Side-chain recognition between a minibinder and a Glycomyces peroxiredoxin

The target was a thioredoxin-dependent peroxiredoxin from Glycomyces, a member of a family of peroxide-reducing enzymes. Its binding site consisted mostly of loops, with a short stretch of strand, and mixed charged side chains with exposed hydrophobic ones.

Target sequence: MDTGDTAPAFTLADETGTPRSLDELLESGPVVLFFYPQAMTPGCTAEACHFRDLAADFQAAGATPVGISTDTVDRQAAFAAKHSFGYPLLSDPEGKIAEAFDVRRKLGIVGTKRKTFVIGEGRTVLGAFKSELNMNAHADKALELLKSR

Starting binder sequence: DSEEERRYLREFFDDFEDDFGENSDRVFELLLRAGSREEAYEILRDYLPEEQAEMFLDILRAYIEEMREELRRRARRR

The 78-residue binder approached mainly through helices 1 and 4, facing one target segment from Arg105 to Lys113 and another from Lys130 to Met135. All mutations below were in the binder, and every residue numbered above 100 belongs to the target. Each variant was built on, and compared with, the best design so far, called the template. The structures and binding effects are computed estimates that would need confirmation by experiment.

1. Mutations p.Tyr8Arg and p.Tyr63Leu replaced two tyrosines that lay against target Leu107. Basically, the pair pushed predicted binding downward. Leu63 kept the contact, but Arg8 only grazed Leu107, and binder Glu70 lost touch with it. Broad aromatic rings probably covered this exposed leucine better. The starting design remained the template.

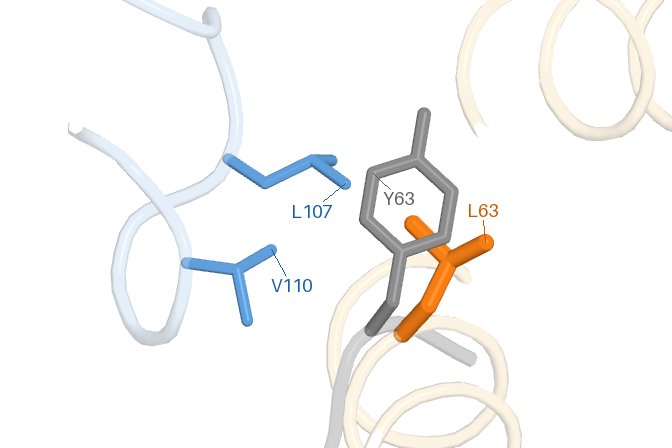
Mutation p.Tyr63Leu near target Leu107 and Val110, with the old side chain in gray, the new one in orange and target residues in blue. In every panel, a dashed line is a polar contact in that particular model; the text counts only contacts that most of the models share.

2. Mutation p.Phe16Tyr altered a ring resting on target Glu132 and Leu133, while p.Ile59Lys replaced a residue without a steady contact. From what the model said, the pair likely had little effect on binding. Tyr16 preserved the ring's contacts, and Lys59 put a positive charge near target Arg114, an unpromising pairing. Neither was retained.

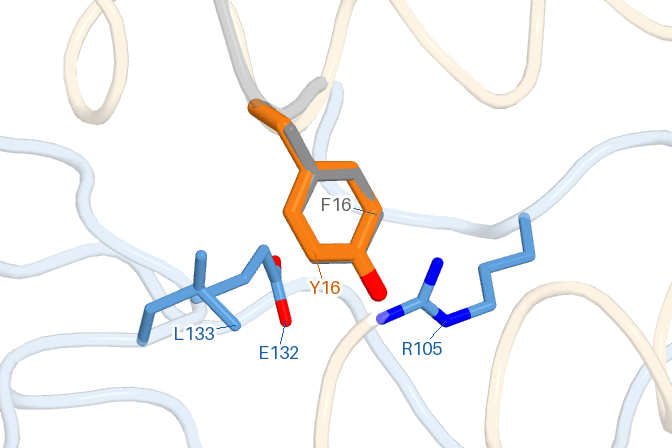
Mutation p.Phe16Tyr with target Arg105, Glu132 and Leu133.

3. This variant combined p.Asp15Leu, p.Ala62Val and p.Glu70Leu. Asp15 had formed salt bridges with target Arg105 and Lys113, Ala62 had brushed Val110, and Glu70 had leaned on Leu107. The predicted effect on binding was detrimental. Val62 reached Ile109 and Leu70 stayed on Leu107, but Leu15 could only lie against Lys113. The lost charge pairing plausibly outweighed the added hydrophobic contact, and the template stood.

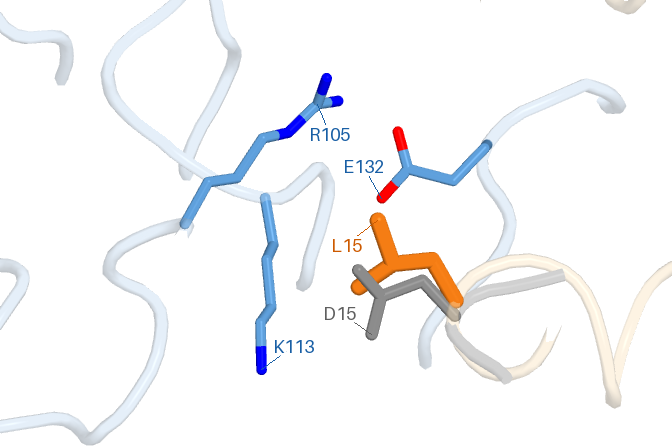
Mutation p.Asp15Leu with target Arg105, Lys113 and Glu132.

4. Mutations p.Glu11Leu, p.Asp15Arg and p.Tyr63Phe changed, respectively, the salt-bridge partner of target Lys106, the partner of Arg105 and Lys113, and a ring on Leu107. Our calculations indicated that they disfavored complex formation. Leu11 met Leu107 and Phe63 spanned Leu107 and Ile109, while Glu70 lost its contact. Arg15 paired with Glu132 but pressed against the like-charged Arg105. Stripping acids from beside this basic patch was the likely cost, and the variant was dropped.

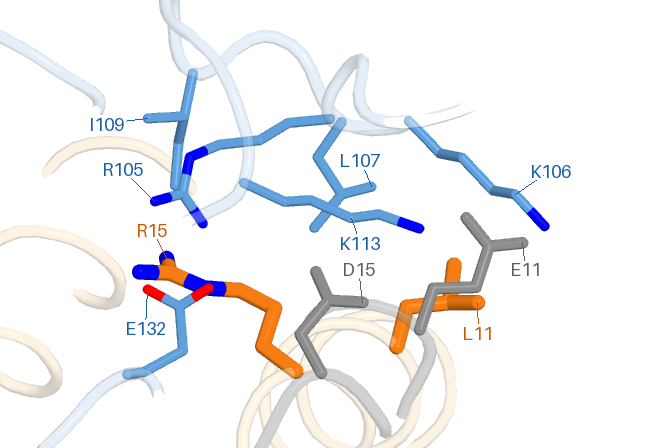
Mutations p.Asp15Arg and p.Glu11Leu with target Arg105, Lys106, Leu107, Lys113 and Glu132.

5. Mutation p.Glu11Asp shortened the acid paired with target Lys106, and p.Ile59Met changed a residue with no lasting contact. In this variant, the binder's predicted hold on the target was stronger. Asp11 kept the salt bridge, and Met59 lightly touched Arg105 and Glu132. A flexible, unbranched methionine may have fitted between them, although the two mutations were not tested separately. This became the template.

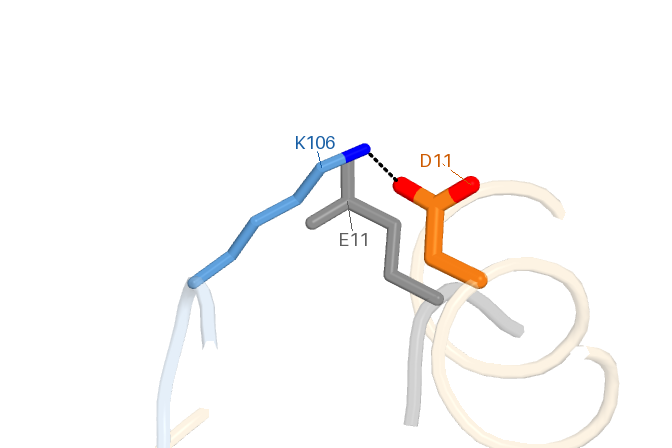
Mutation p.Glu11Asp with target Lys106.

6. Next came p.Asp11Glu, p.Glu17Ile and p.Met59Phe. Asp11 had paired with target Lys106, Glu17 had rested on Lys130, and Met59 had skimmed Arg105 and Glu132. Against the template, modelled binding was weaker. Glu11 kept the bridge, Ile17 made no steady contact, and Phe59 lay on Ile109. Losing an acid beside Lys130, or placing a rigid ring at position 59, could explain the decline. None was kept.

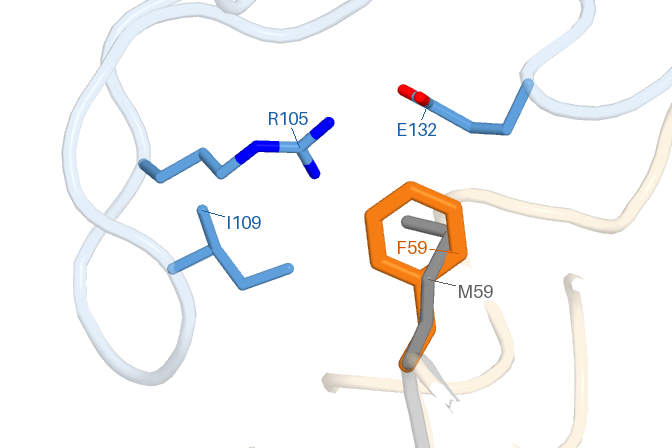
Mutation p.Met59Phe with target Arg105, Ile109 and Glu132.

7. Mutations p.Asp15Val, p.Asp18Asn and p.Leu48Phe replaced the acid bridging target Arg105 and Lys113, an acid against Lys130, and a loop residue on Leu133. Basically, they pushed predicted binding sharply downward. The model could not place the binder reliably, so no new contacts could be assigned. Removing two negative charges from a face that met basic residues was a plausible cause. The template was unchanged.

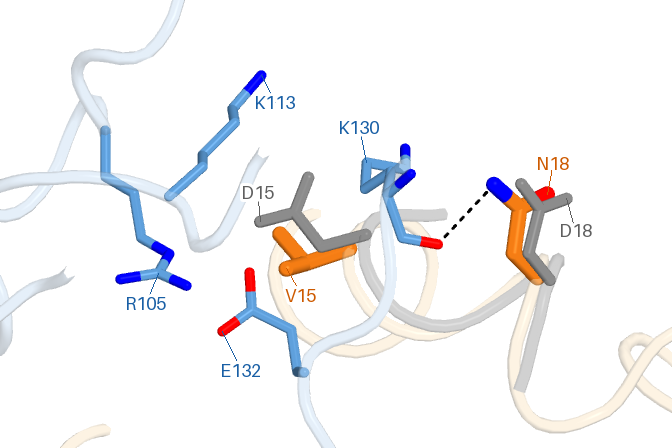
Mutations p.Asp15Val and p.Asp18Asn with target Arg105, Lys113, Lys130 and Glu132.

8. Mutations p.Glu22Pro, p.Asn23His and p.Glu69Arg lay in a loop, helix 2 and helix 4, where none of the original residues had steady target contacts. From what the model said, they likely enhanced binding. The replacements also stayed clear of the target. Elsewhere, binder Glu66 gained contact with Ile109, and Asp15 lost its bridge to Arg105. These contacts did not explain the gain, though proline might have stiffened the loop. All three entered the template.

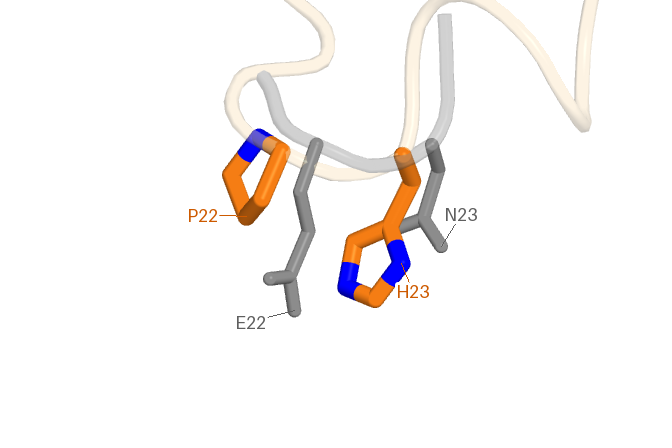
Mutations p.Glu22Pro and p.Asn23His, with no target residue near enough to be drawn.

9. This variant carried p.Asp14Val, p.Ala62Thr and p.Glu66Ala. Asp14 had made a backbone hydrogen bond to target Lys130, Ala62 had no steady partner, and Glu66 had lain against Leu107 and Ile109. The computed effect on binding was favorable. Val14 kept the hydrogen bond, Thr62 reached Ile109, and Ala66 kept its predecessor's contacts. Uncharged residues probably suited this hydrophobic loop, since an acid is costly to withdraw from water. The variant became the template.

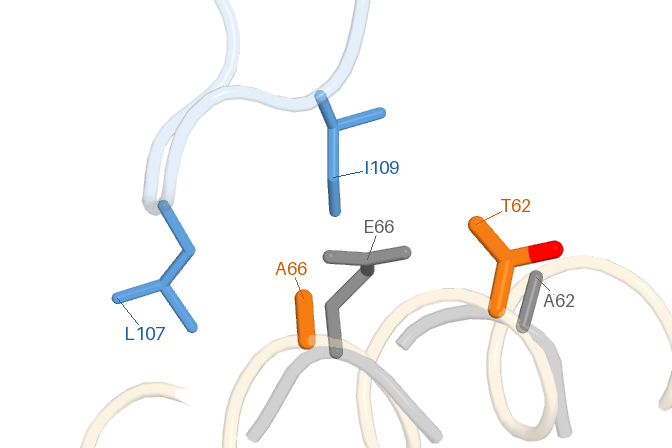
Mutations p.Glu66Ala and p.Ala62Thr with target Leu107 and Ile109.

10. Mutations p.Asp11Leu and p.Glu70Ala removed an acid that by now only grazed target Lys106 and another that rested on Leu107. Our calculations indicated that they were roughly neutral toward complex formation. Leu11 had no steady partner, and Ala70 scarcely reached Leu107. Both original contacts seemed peripheral in this template, which was retained.

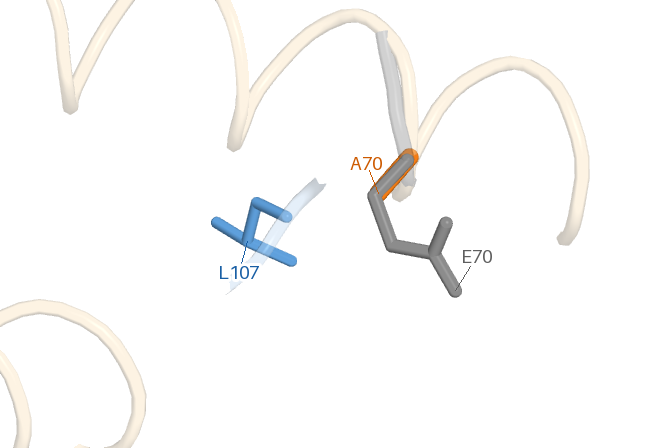
Mutation p.Glu70Ala with target Leu107.

11. Mutations p.Asp11Asn, p.Leu48Ile and p.Glu70Gln affected a faint contact with target Lys106 and packing against Leu133 and Leu107, respectively. The binder's predicted hold was essentially unchanged. Asn11 still brushed Lys106, Ile48 made only slight contact with Leu133, and Gln70 had no stable contact. These positions apparently contributed little, and the mutations were not adopted.

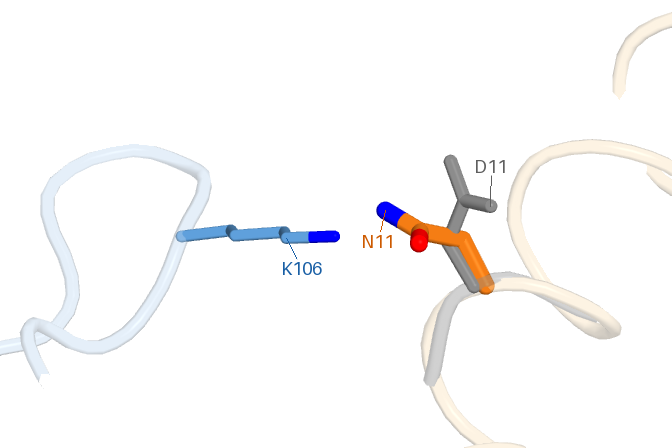
Mutation p.Asp11Asn with target Lys106.

12. Mutations p.Tyr8Phe and p.Leu48Lys changed residues lying on target Leu107 and Leu133, respectively. Relative to the template, computed binding was about equivalent. Phe8 stayed on Leu107, suggesting that the hydroxyl was dispensable. Lys48 left Leu133, which other binder residues presumably covered well enough. The template stayed in place.

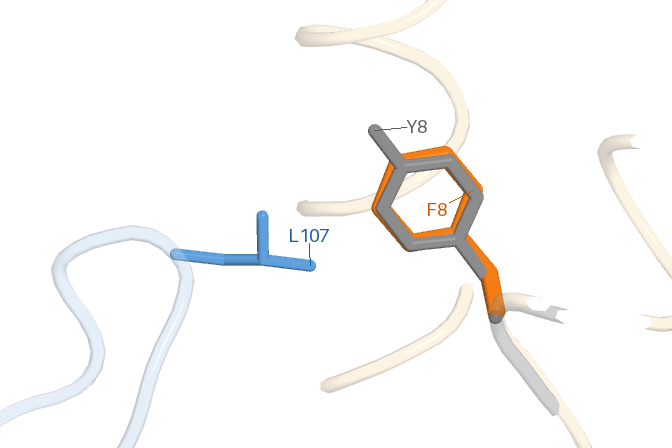
Mutation p.Tyr8Phe with target Leu107.

13. This variant joined p.Val14Arg, p.Asp18Glu and p.Asp19Ser. Val14 and Asp18 had contacted target Lys130, while Asp19 had hydrogen-bonded to Ser131 and the backbone of Glu132 and Leu133. Basically, the set pushed predicted binding downward. Glu18 lay on Lys130 and Ser131, but Arg14 hardly touched Lys130, and binder Glu17 lost a salt bridge to it. Ser19 merely grazed Leu133, probably being too short to reproduce the carboxylate's hydrogen bonds. The variant was set aside.

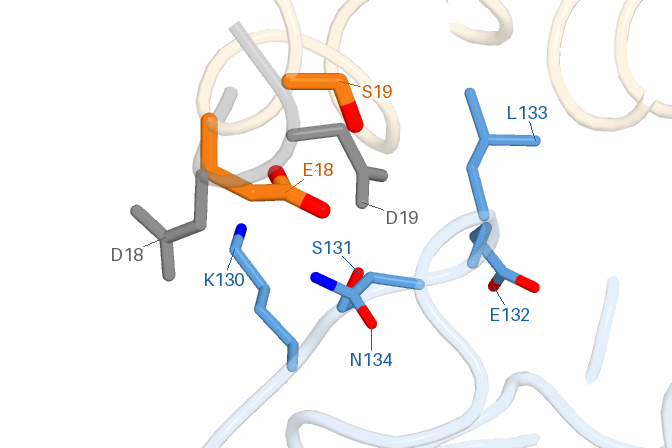
Mutations p.Asp19Ser and p.Asp18Glu with target residues Lys130 through Asn134.

14. Mutations p.Val14Pro and p.Asp19His again altered the backbone link to target Lys130 and the hydrogen bonds along Ser131 to Leu133. From what the model said, they likely diminished binding greatly. The binder shifted: Pro14 met Lys113 and Glu132, His19 kept only packing on Leu133, and Asp15 parted from Lys113. Binder Tyr8 and Asp11 found new contacts around Arg105 and Lys106, apparently too little to compensate. Proline may have distorted helix 1 while histidine broke the hydrogen-bond network. Neither was carried forward.

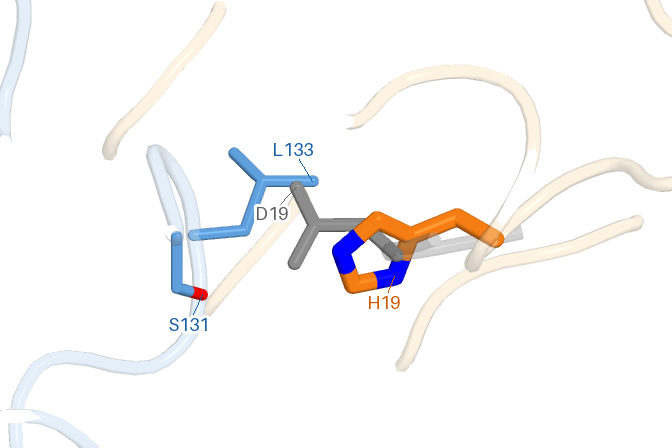
Mutation p.Asp19His with target Ser131 and Leu133, the old binder laid onto the new pose.

15. Mutations p.Phe16Tyr, p.Gln52Asn and p.Met67Glu changed the ring on target Glu132 and Leu133, a hydrogen-bond partner of the Leu133 backbone, and a residue brushing Leu107. The predicted effect was strongly detrimental. Tyr16 and Asn52 preserved their contacts, and Glu67 lay on Leu107, but binder Tyr8, Phe56 and Met59 lost packing on Leu107, Leu133 and Glu132, respectively. Since Tyr16 had been tolerated in variant 2, the shorter amide or the charge beside Leu107 seemed likelier causes. The template stood.

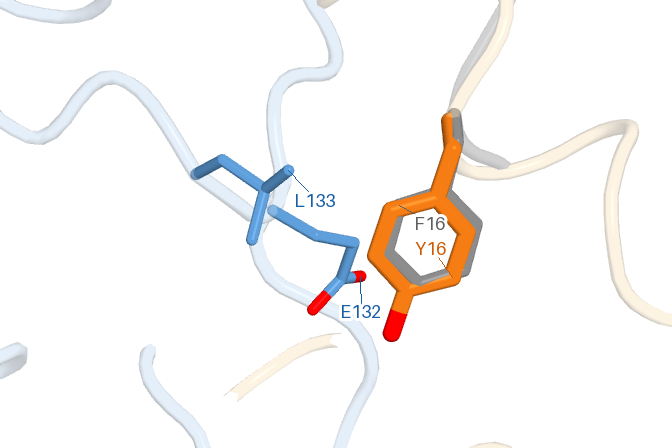
Mutation p.Phe16Tyr with target Glu132 and Leu133.

16. Mutations p.Val14Asp, p.Phe16Leu and p.Met59Phe involved the backbone bond to target Lys130, the ring on Glu132 and Leu133, and the methionine now resting on Glu132. Our calculations indicated that they strongly disfavored complex formation. Those contacts persisted, and Phe59 also met Arg105, but the Glu17 bridge to Lys130 and the Thr62 contact with Ile109 disappeared. A smaller residue at 16 and a bulkier one at 59 may have changed how the helices sat. The variant was discarded.

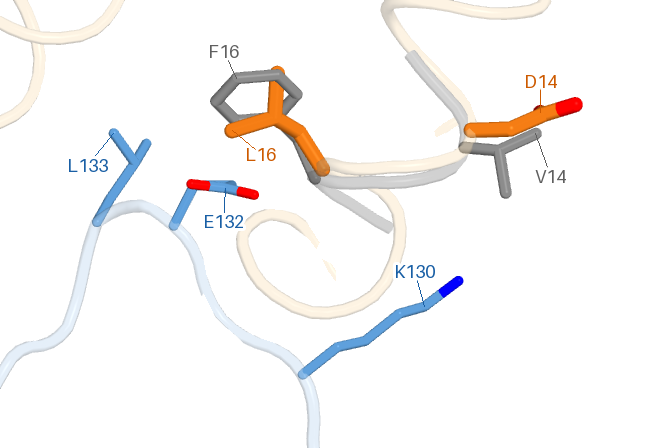
Mutations p.Phe16Leu and p.Val14Asp with target Lys130, Glu132 and Leu133.

17. This variant contained p.Asp15Asn, p.Met67Arg and p.Glu70Leu. Asp15 had paired with target Lys113, close to the like-charged Glu132, while Met67 had grazed Leu107 and Glu70 had rested on it. The binder's predicted hold was much weaker. Asn15 touched Lys113 without a salt bridge, Arg67 had no steady contact, and Leu70 only skimmed Leu107. Binder Glu17, Met59 and Thr62 also lost contacts. Because asparagine nearly matches aspartate in shape, the missing charge was a likely cause, though Arg67 could have contributed. The template was retained.

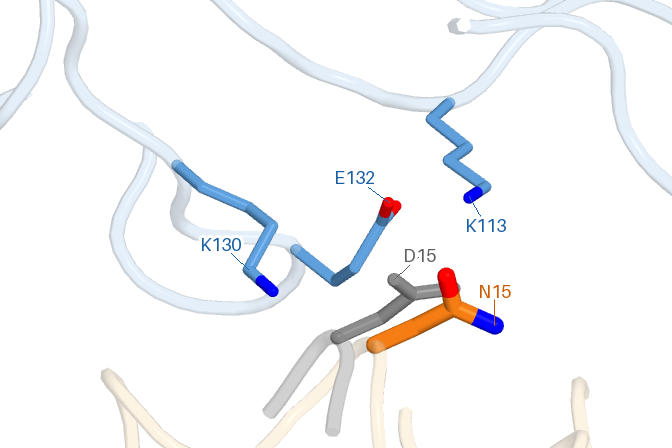
Mutation p.Asp15Asn with target Lys113, Lys130 and Glu132.

The best design was variant 9, which was predicted to bind far better than the start, through a confidently modelled interface. It carried p.Glu11Asp, p.Asp14Val, p.Glu22Pro, p.Asn23His, p.Ile59Met, p.Ala62Thr, p.Glu66Ala and p.Glu69Arg.

Final binder sequence: DSEEERRYLRDFFVDFEDDFGPHSDRVFELLLRAGSREEAYEILRDYLPEEQAEMFLDMLRTYIEAMRRELRRRARRR

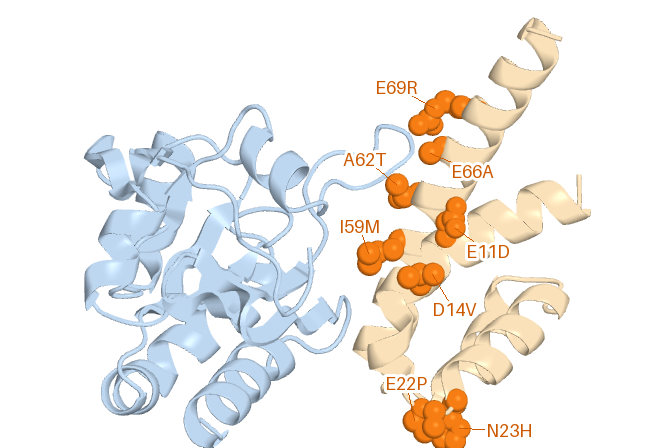
The final complex, with the target in pale blue, the binder in pale orange and side chains that differ from the start as orange spheres.

Because mutations always came in groups, preferences at single positions remained inferences. The predictions favored an acidic helix 1, with Asp15 facing target Lys113, Glu17 and Asp18 beside Lys130, and Asp19 hydrogen-bonding along Ser131 to Leu133. They also favored enclosing target Leu133 with an aromatic ring at binder position 16, together with Met55, Phe56 and Gln52, and setting a flexible Met59 against Glu132. For target Leu107 and Ile109, the preferred cover was aromatic at positions 8 and 63, and small and uncharged at 62 and 66. Positions 11, 48 and 70 tolerated several replacements. The changes to avoid, each found only in variants predicted to bind less well, were loss of the aspartate at 15 or 19, proline at 14, phenylalanine at 59 and a charged residue at 67.